Biochemist: A tyrosine sits in a loop at the edge of this site, beside a patch of leucines, valines and methionines. The target is a PWI domain-containing protein from Pentapetalae.

Target sequence: MGSELRTWVSDKLMSLLGYSQSTVVSYVLNLAKKASSAANLSNQLVDDMGMSSSSETIVFAQEIFARVECKTTGTNLYLQQEREATMLARKQKA

Starting minibinder: SIREKYKKEILELKKELKELAKEAKEEDPERKELYEKIEKLIDKQIKDAENGIFTVKDFIKAQFLVAQLPPKQEEMRKKRVEILDRFEKLQ

Predicted starting complex, target first:
Amino acid sequence: MGSELRTWVSDKLMSLLGYSQSTVVSYVLNLAKKASSAANLSNQLVDDMGMSSSSETIVFAQEIFARVECKTTGTNLYLQQEREATMLARKQKA
Amino acid sequence: SIREKYKKEILELKKELKELAKEAKEEDPERKELYEKIEKLIDKQIKDAENGIFTVKDFIKAQFLVAQLPPKQEEMRKKRVEILDRFEKLQ
């Protein structure tokens, strides 16, 4: 489940910072899971975690947020959305 | 105790990070604002640590700060690697 995502995040951190550790990867992923938006994640990385306020950091936050949202909510959210759409279609009968 | 040695070592690492940020300002003045930001952020962590406040967030944040220092000179690069390695061993 998280192996490919963790490897991808680790590779991105290495590219951006020249450094990566499993605990840092886990913390960044947890921030992304809790973030309300990619912008919120970017702000946390810059303001609270001390990353450079560069376009690379913003893109990093966008990519992590999208992949984490897809991974953690994509399967469940997708299934929920399909169930809701199916139920809505049945109720509307239109 | 062992836990107190751990906290003492973390505080020392943060002070070393501050000194590296000062050195980075002298070696790479083009990014002076970045290094001043790093120094300010680590000063807050040092103050917190001296008051007994040690958090996982601050520990990871310190690693992010160290990782952003430039490896422009071999001595600076060695100090950066040493500090990152010591943080990793303390996790």

How does the binder meet that tyrosine, Y19?

Structural biologist: Through Q63 and A67 on its third helix and L84 on its fourth. These structures are computed, so every effect on binding is a prediction too. Each step makes replacements in the reference, the best binder so far.

Biochemist: Take Q68N with R80L. Q68 touches the target's M51 and hydrogen-bonds to its G50 backbone, while R80 bonds to its L17 backbone. Does this undermine what the reference does well?

Structural biologist: Yes, predicted binding weakens, and no reliable pose emerges. Asparagine may fall short of G50, and leucine's side chain cannot hydrogen-bond, but the effects are inseparable here.

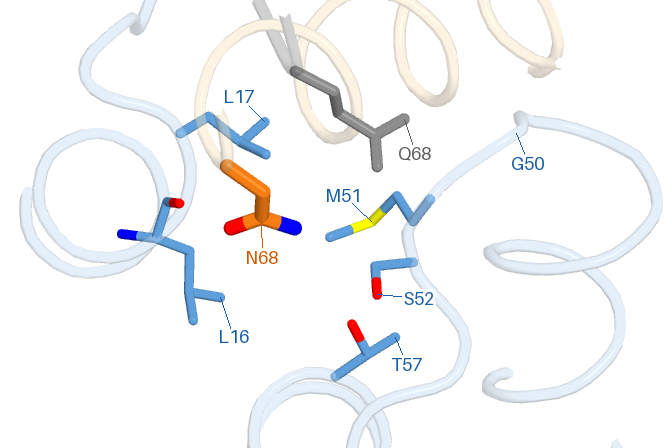
Q68N laid onto the reference pose near target G50 and M51, with the old side chain gray, the new one orange and target residues blue. These views use one predicted model apiece and draw its polar contacts as dashes; the text follows the consensus of the predictions, so the two can differ.

Biochemist: Next, K37M with F64L. K37 grazes target G50 and M51; F64 nestles among target L13, L17, V24, V28, M49 and M51. How does this variant bind?

Structural biologist: More weakly than the reference, by prediction, and its placement is uncertain. Leucine probably underfills that hydrophobic pocket, though K37M could contribute.

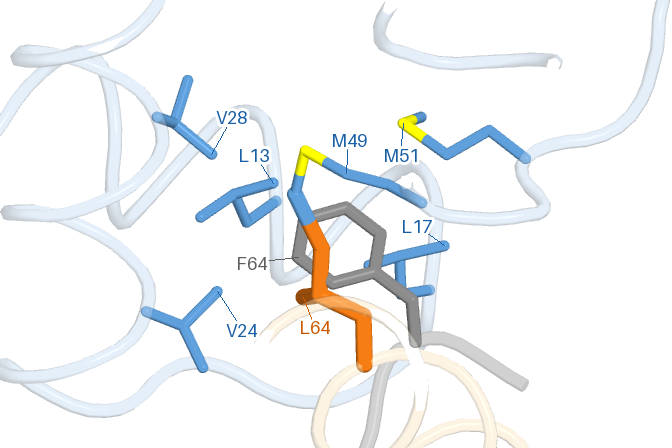
F64L among target L13, L17, V24, V28, M49 and M51.

Biochemist: Would V56F with K61Y disrupt binding? V56 has no lasting target contact; K61 lies against target D48 and M49, bonding to the D48 backbone.

Structural biologist: Yes, modelled binding suffers, with no convincing docked arrangement. Losing a positive charge beside D48 may hurt, as might the added bulk.

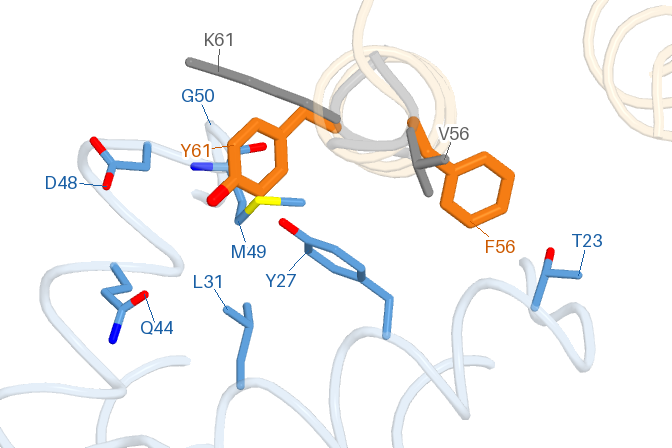
K61Y and V56F laid onto the reference pose near target Y27, D48 and M49.

Biochemist: Now K57R with Q68I. K57 rests on target Y27 and M49 and forms a salt bridge with D48; Q68 bonds to target G50. Which way does binding move?

Structural biologist: Downward in the prediction, leaving the pose unresolved. Arginine keeps the charge, whereas isoleucine cannot keep the hydrogen bond, so I suspect Q68I.

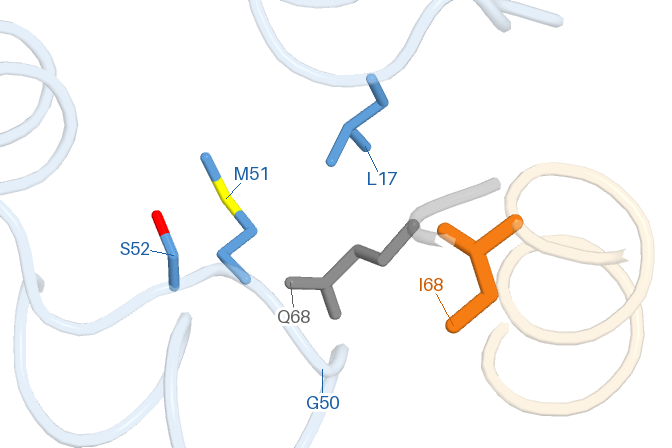
Q68I near target G50, M51 and S52.

Biochemist: Would I60V with V66I outcompete the reference? I60 leans on target Y27 and M49, while V66 has no steady partner on the target.

Structural biologist: Plausibly yes: it is predicted to bind better and becomes the reference. V60 keeps both contacts and adds target V24, while I66 stays out of contact. The binder's F64 loses target V24, and A67 loses Y19. A smaller side chain may reseat the helix, but the contacts don't clearly explain the gain.

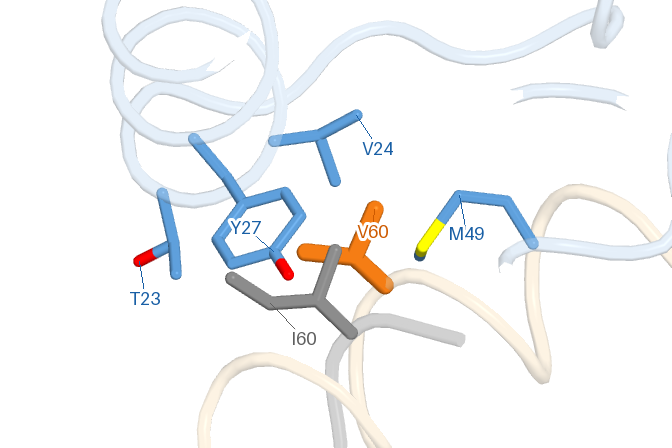
I60V beside target V24, Y27 and M49.

Biochemist: In this reference, K57 touches target Y27 and M49, and L84 touches target Y19. Does K57D with L84Y undermine it?

Structural biologist: Yes, severely, according to the prediction, which finds no dependable pose. Aspartate could repel the target's D48, and tyrosine could crowd its Y19.

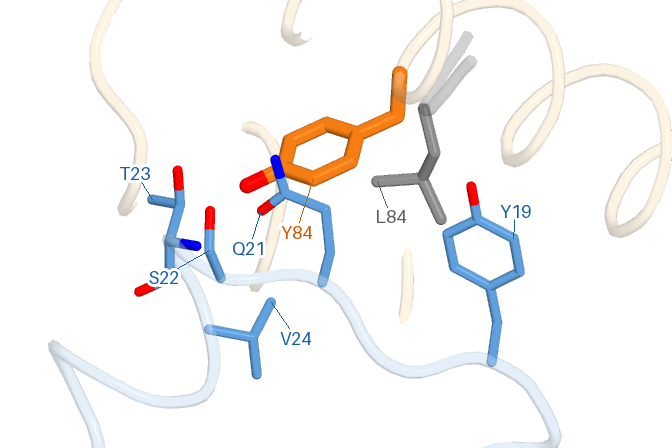
L84Y laid onto the reference pose near target Y19, Q21 and T23.

Biochemist: Then V56E with R80I. V56 now contacts target Y27, and R80 still bonds to the target's L17 backbone. How does the variant compare?

Structural biologist: It is expected to bind more tightly, so both replacements carry forward. E56 lies against target T23, and I80 has no persistent contact. The binder's F59 gains target Q21 and V24, and its D85 gains Y19. Those adjustments may be the benefit, and R80's hydrogen bond looks dispensable.

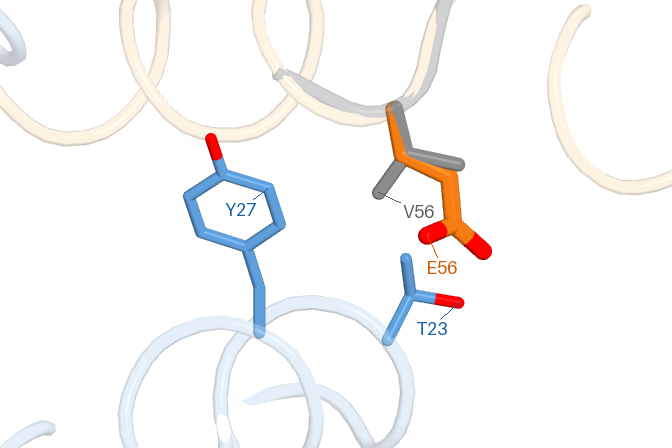
V56E near target T23 and Y27.

Biochemist: Would Q63F with F64L disrupt binding? Q63 touches target Y19, and F64 fills the pocket lined by target L13, L17, V28, M49 and M51.

Structural biologist: Yes, the predicted loss is large. F63 spreads across target L17, Y19, Q21 and V24, and the binder's D85 bonds to Q21, but L64 no longer reaches L13 or L17. The extra contacts apparently cannot make up for a poorly filled pocket.

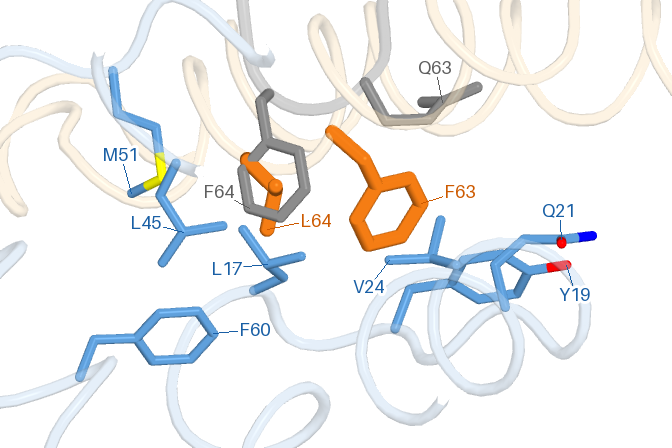
F64L and Q63F near target L17, Y19, V24 and M51.

Biochemist: Consider F59S with Q63W. F59 covers target Q21, T23 and V24, and Q63 meets target Y19. In which direction does binding change?

Structural biologist: Sharply downward, as modelled, with no trustworthy placement. Serine gives up a broad nonpolar surface, and tryptophan may be too large beside the loop.

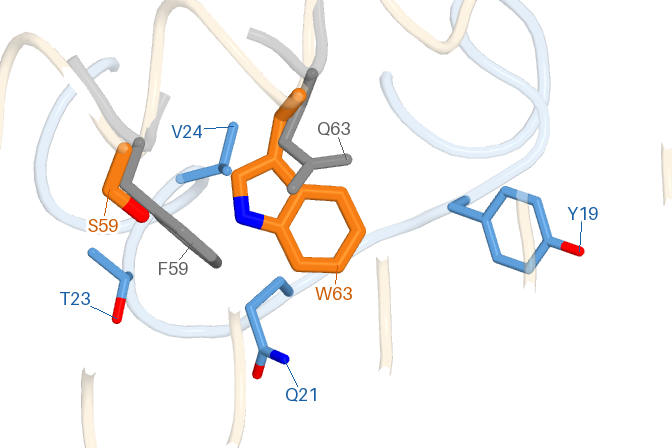
Q63W and F59S near target Y19, Q21, T23 and V24.

Biochemist: Would K57R, Q63F and D85N together outcompete the reference? K57 contacts target Y27 and M49; Q63 and D85 both touch target Y19, D85 with a hydrogen bond.

Structural biologist: Plausibly yes, by a wide predicted margin, and this becomes the reference. R57 keeps those contacts and adds a salt bridge to target D48 and a hydrogen bond to its backbone. F63 lies across target L17, Y19, S20 and V24, with a backbone hydrogen bond to Y19, and N85 bonds to target Q21. The binder's R77 and I80 close onto Y19 and its F64 regains V24, while F59 lets go.

Biochemist: K57R and Q63F both appear in earlier losses. What differs?

Structural biologist: Q68 and F64 stay intact here. Two neighboring phenylalanines probably cover the hydrophobic patch while arginine secures its acidic edge, though no single replacement can claim the gain.

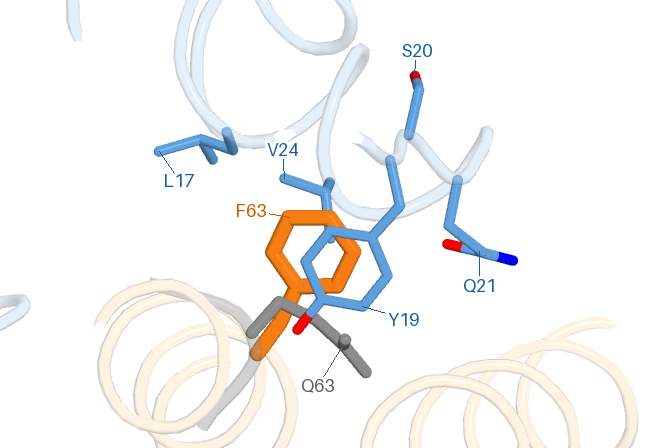
Q63F beside target L17, Y19, S20 and V24.

Biochemist: L65 sits against target G50, and R77 against target Y19. Does L65K with R77Y undermine the reference?

Structural biologist: Yes, computed binding falls steeply and the pose becomes uncertain. Lysine may suit the close approach to glycine poorly, or tyrosine may disturb the packing around Y19.

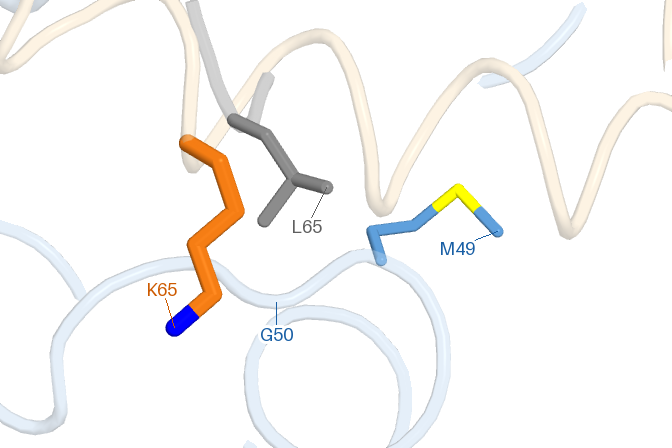
L65K laid onto the reference pose near target M49 and G50.

Biochemist: Next come Q68M, L84F and F87E. Q68 bonds to the target's G50 backbone, L84 rests on target Q21 and T23, and F87 brushes T23. How does this one bind?

Structural biologist: Much more weakly, the prediction says. M68 touches target M51 and S52 without the hydrogen bond, F84 only skims Q21, and E87 loses contact. The binder's F59 returns to Q21 and T23 and its N85 bonds to Y19, but F63's bond to Y19 goes, as do the L65 and R77 contacts. The fit seems to loosen on both sides of the pocket.

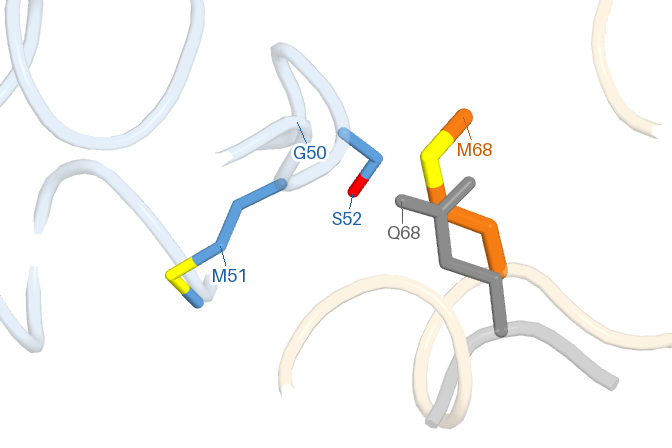
Q68M near target G50, M51 and S52.

Biochemist: Would R57E with V60I disrupt binding? Both old residues touch target Y27 and M49; R57 also pairs with target D48, and V60 meets V24.

Structural biologist: Yes, heavily, in the model. E57 merely grazes Y27, and I60 trades M49 for target T23. The binder's F64, L65 and I80 lose target L13, G50 and Y19, respectively. Charge reversal beside D48 is the likelier cause, consistent with the K57D variant.

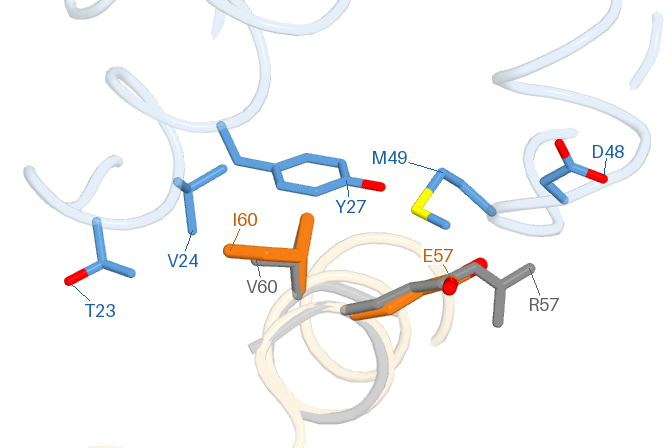
V60I and R57E near target V24, Y27, D48 and M49.

Biochemist: Now F63V, F64Y and E88R. The phenylalanines cover the target's Y19 loop and hydrophobic pocket, and E88 hydrogen-bonds to target Q21, S22 and T23. Which way does binding go?

Structural biologist: Far downward, by prediction, with no credible pose. Valine covers less surface, tyrosine brings a hydroxyl into a nonpolar pocket, and arginine cannot accept hydrogen bonds as glutamate does. Any could be responsible.

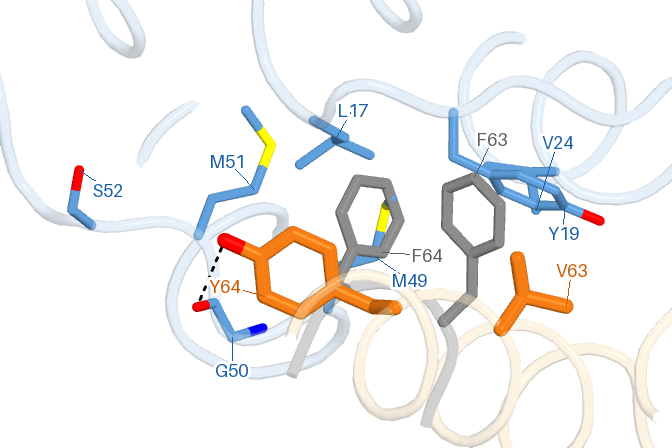
F64Y and F63V near target L17, Y19, V24 and M51.

Biochemist: Would F63L, F64W and Q68E outcompete the reference? They alter the same two rings and the glutamine bonded to target G50.

Structural biologist: No, the variant is expected to lose badly, and its position is unresolved. Leucine lacks the flat face, tryptophan may overfill the pocket, and glutamate cannot donate a hydrogen bond to a backbone carbonyl.

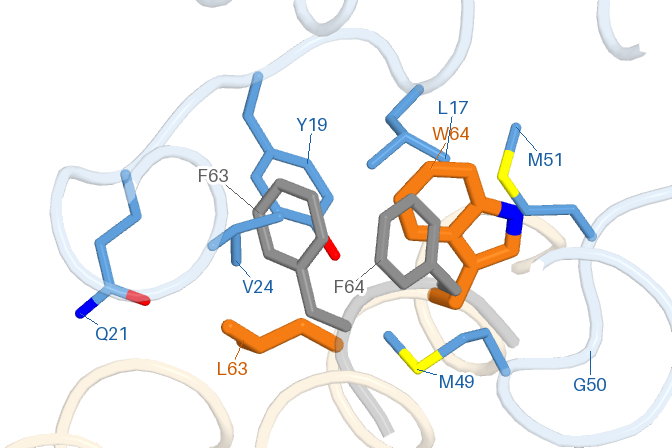
F64W and F63L near target L17, Y19, V24 and M49.

Biochemist: F63 spans target L17, Y19, S20 and V24, and I80 touches Y19. Does F63R with I80Q undermine that?

Structural biologist: Yes, predicted binding is far weaker. R63 keeps V24 but turns to hydrogen-bond with target Q21 and T23, while Q80 leaves Y19. The binder's E56 loses T23, and its L84 loses Q21 and T23. Polar bonds seem a poor exchange for nonpolar cover around Y19.

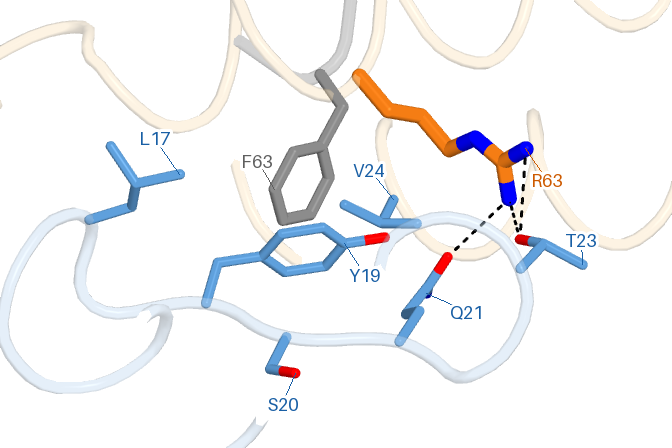
F63R near target Y19, Q21, T23 and V24.

Biochemist: Take L65P with A67L. L65 contacts target G50, and A67 tucks against target L17 and Y19. How does the variant compare?

Structural biologist: Its modelled binding is much weaker, without a settled pose. Proline probably distorts the third helix, and leucine may not fit where alanine does.

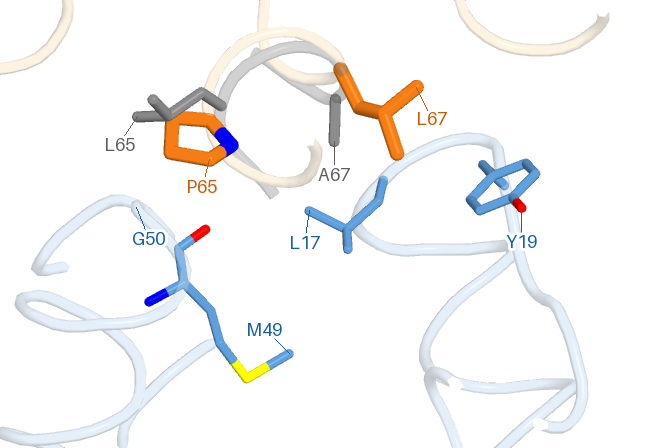
L65P and A67L near target L17, Y19, M49 and G50.

Biochemist: Which design is best overall?

Structural biologist: The one carrying V56E, K57R, I60V, Q63F, V66I, R80I and D85N. It is predicted to bind far better than the start, and its interface is modelled with confidence.

Final sequence: SIREKYKKEILELKKELKELAKEAKEEDPERKELYEKIEKLIDKQIKDAENGIFTERDFVKAFFLIAQLPPKQEEMRKKIVEILNRFEKLQ

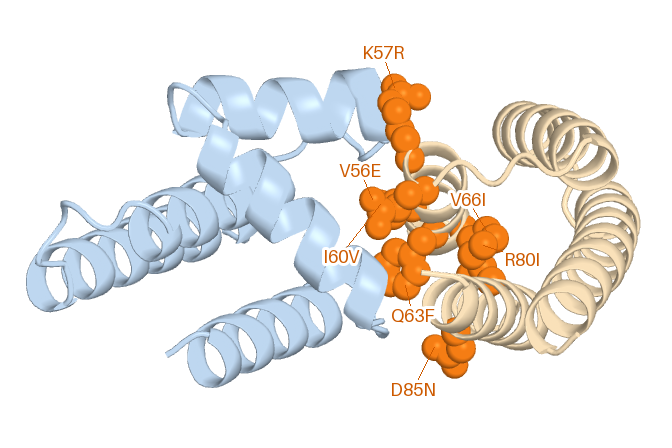
The final complex, with the target pale blue, the binder pale orange and side chains that differ from the start as orange spheres.

Biochemist: So what does this target want from a binder?

Structural biologist: The predictions favor a nonpolar center on the third helix: F64 in the target's pocket between L13, L17 and the methionines, F63 against its Y19 loop, and compact V60 and A67 alongside. The binder's R77, I80 and V81 complete the cover around Y19.

At the rim, they favor a long, positive side chain at binder position 57 for target D48, glutamine at 68 for the G50 backbone, and L65 against that glycine. On the fourth helix, L84 rests on target Q21 and T23, while polar N85 and E88 supply hydrogen bonds to the Q21 to T23 stretch.

They disfavor an acid at 57, a smaller, larger or more polar residue in place of either central phenylalanine, losing Q68, bulky rings at 84, and proline within the binding helix. Because the replacements always come in groups, each preference for a single position remains an inference.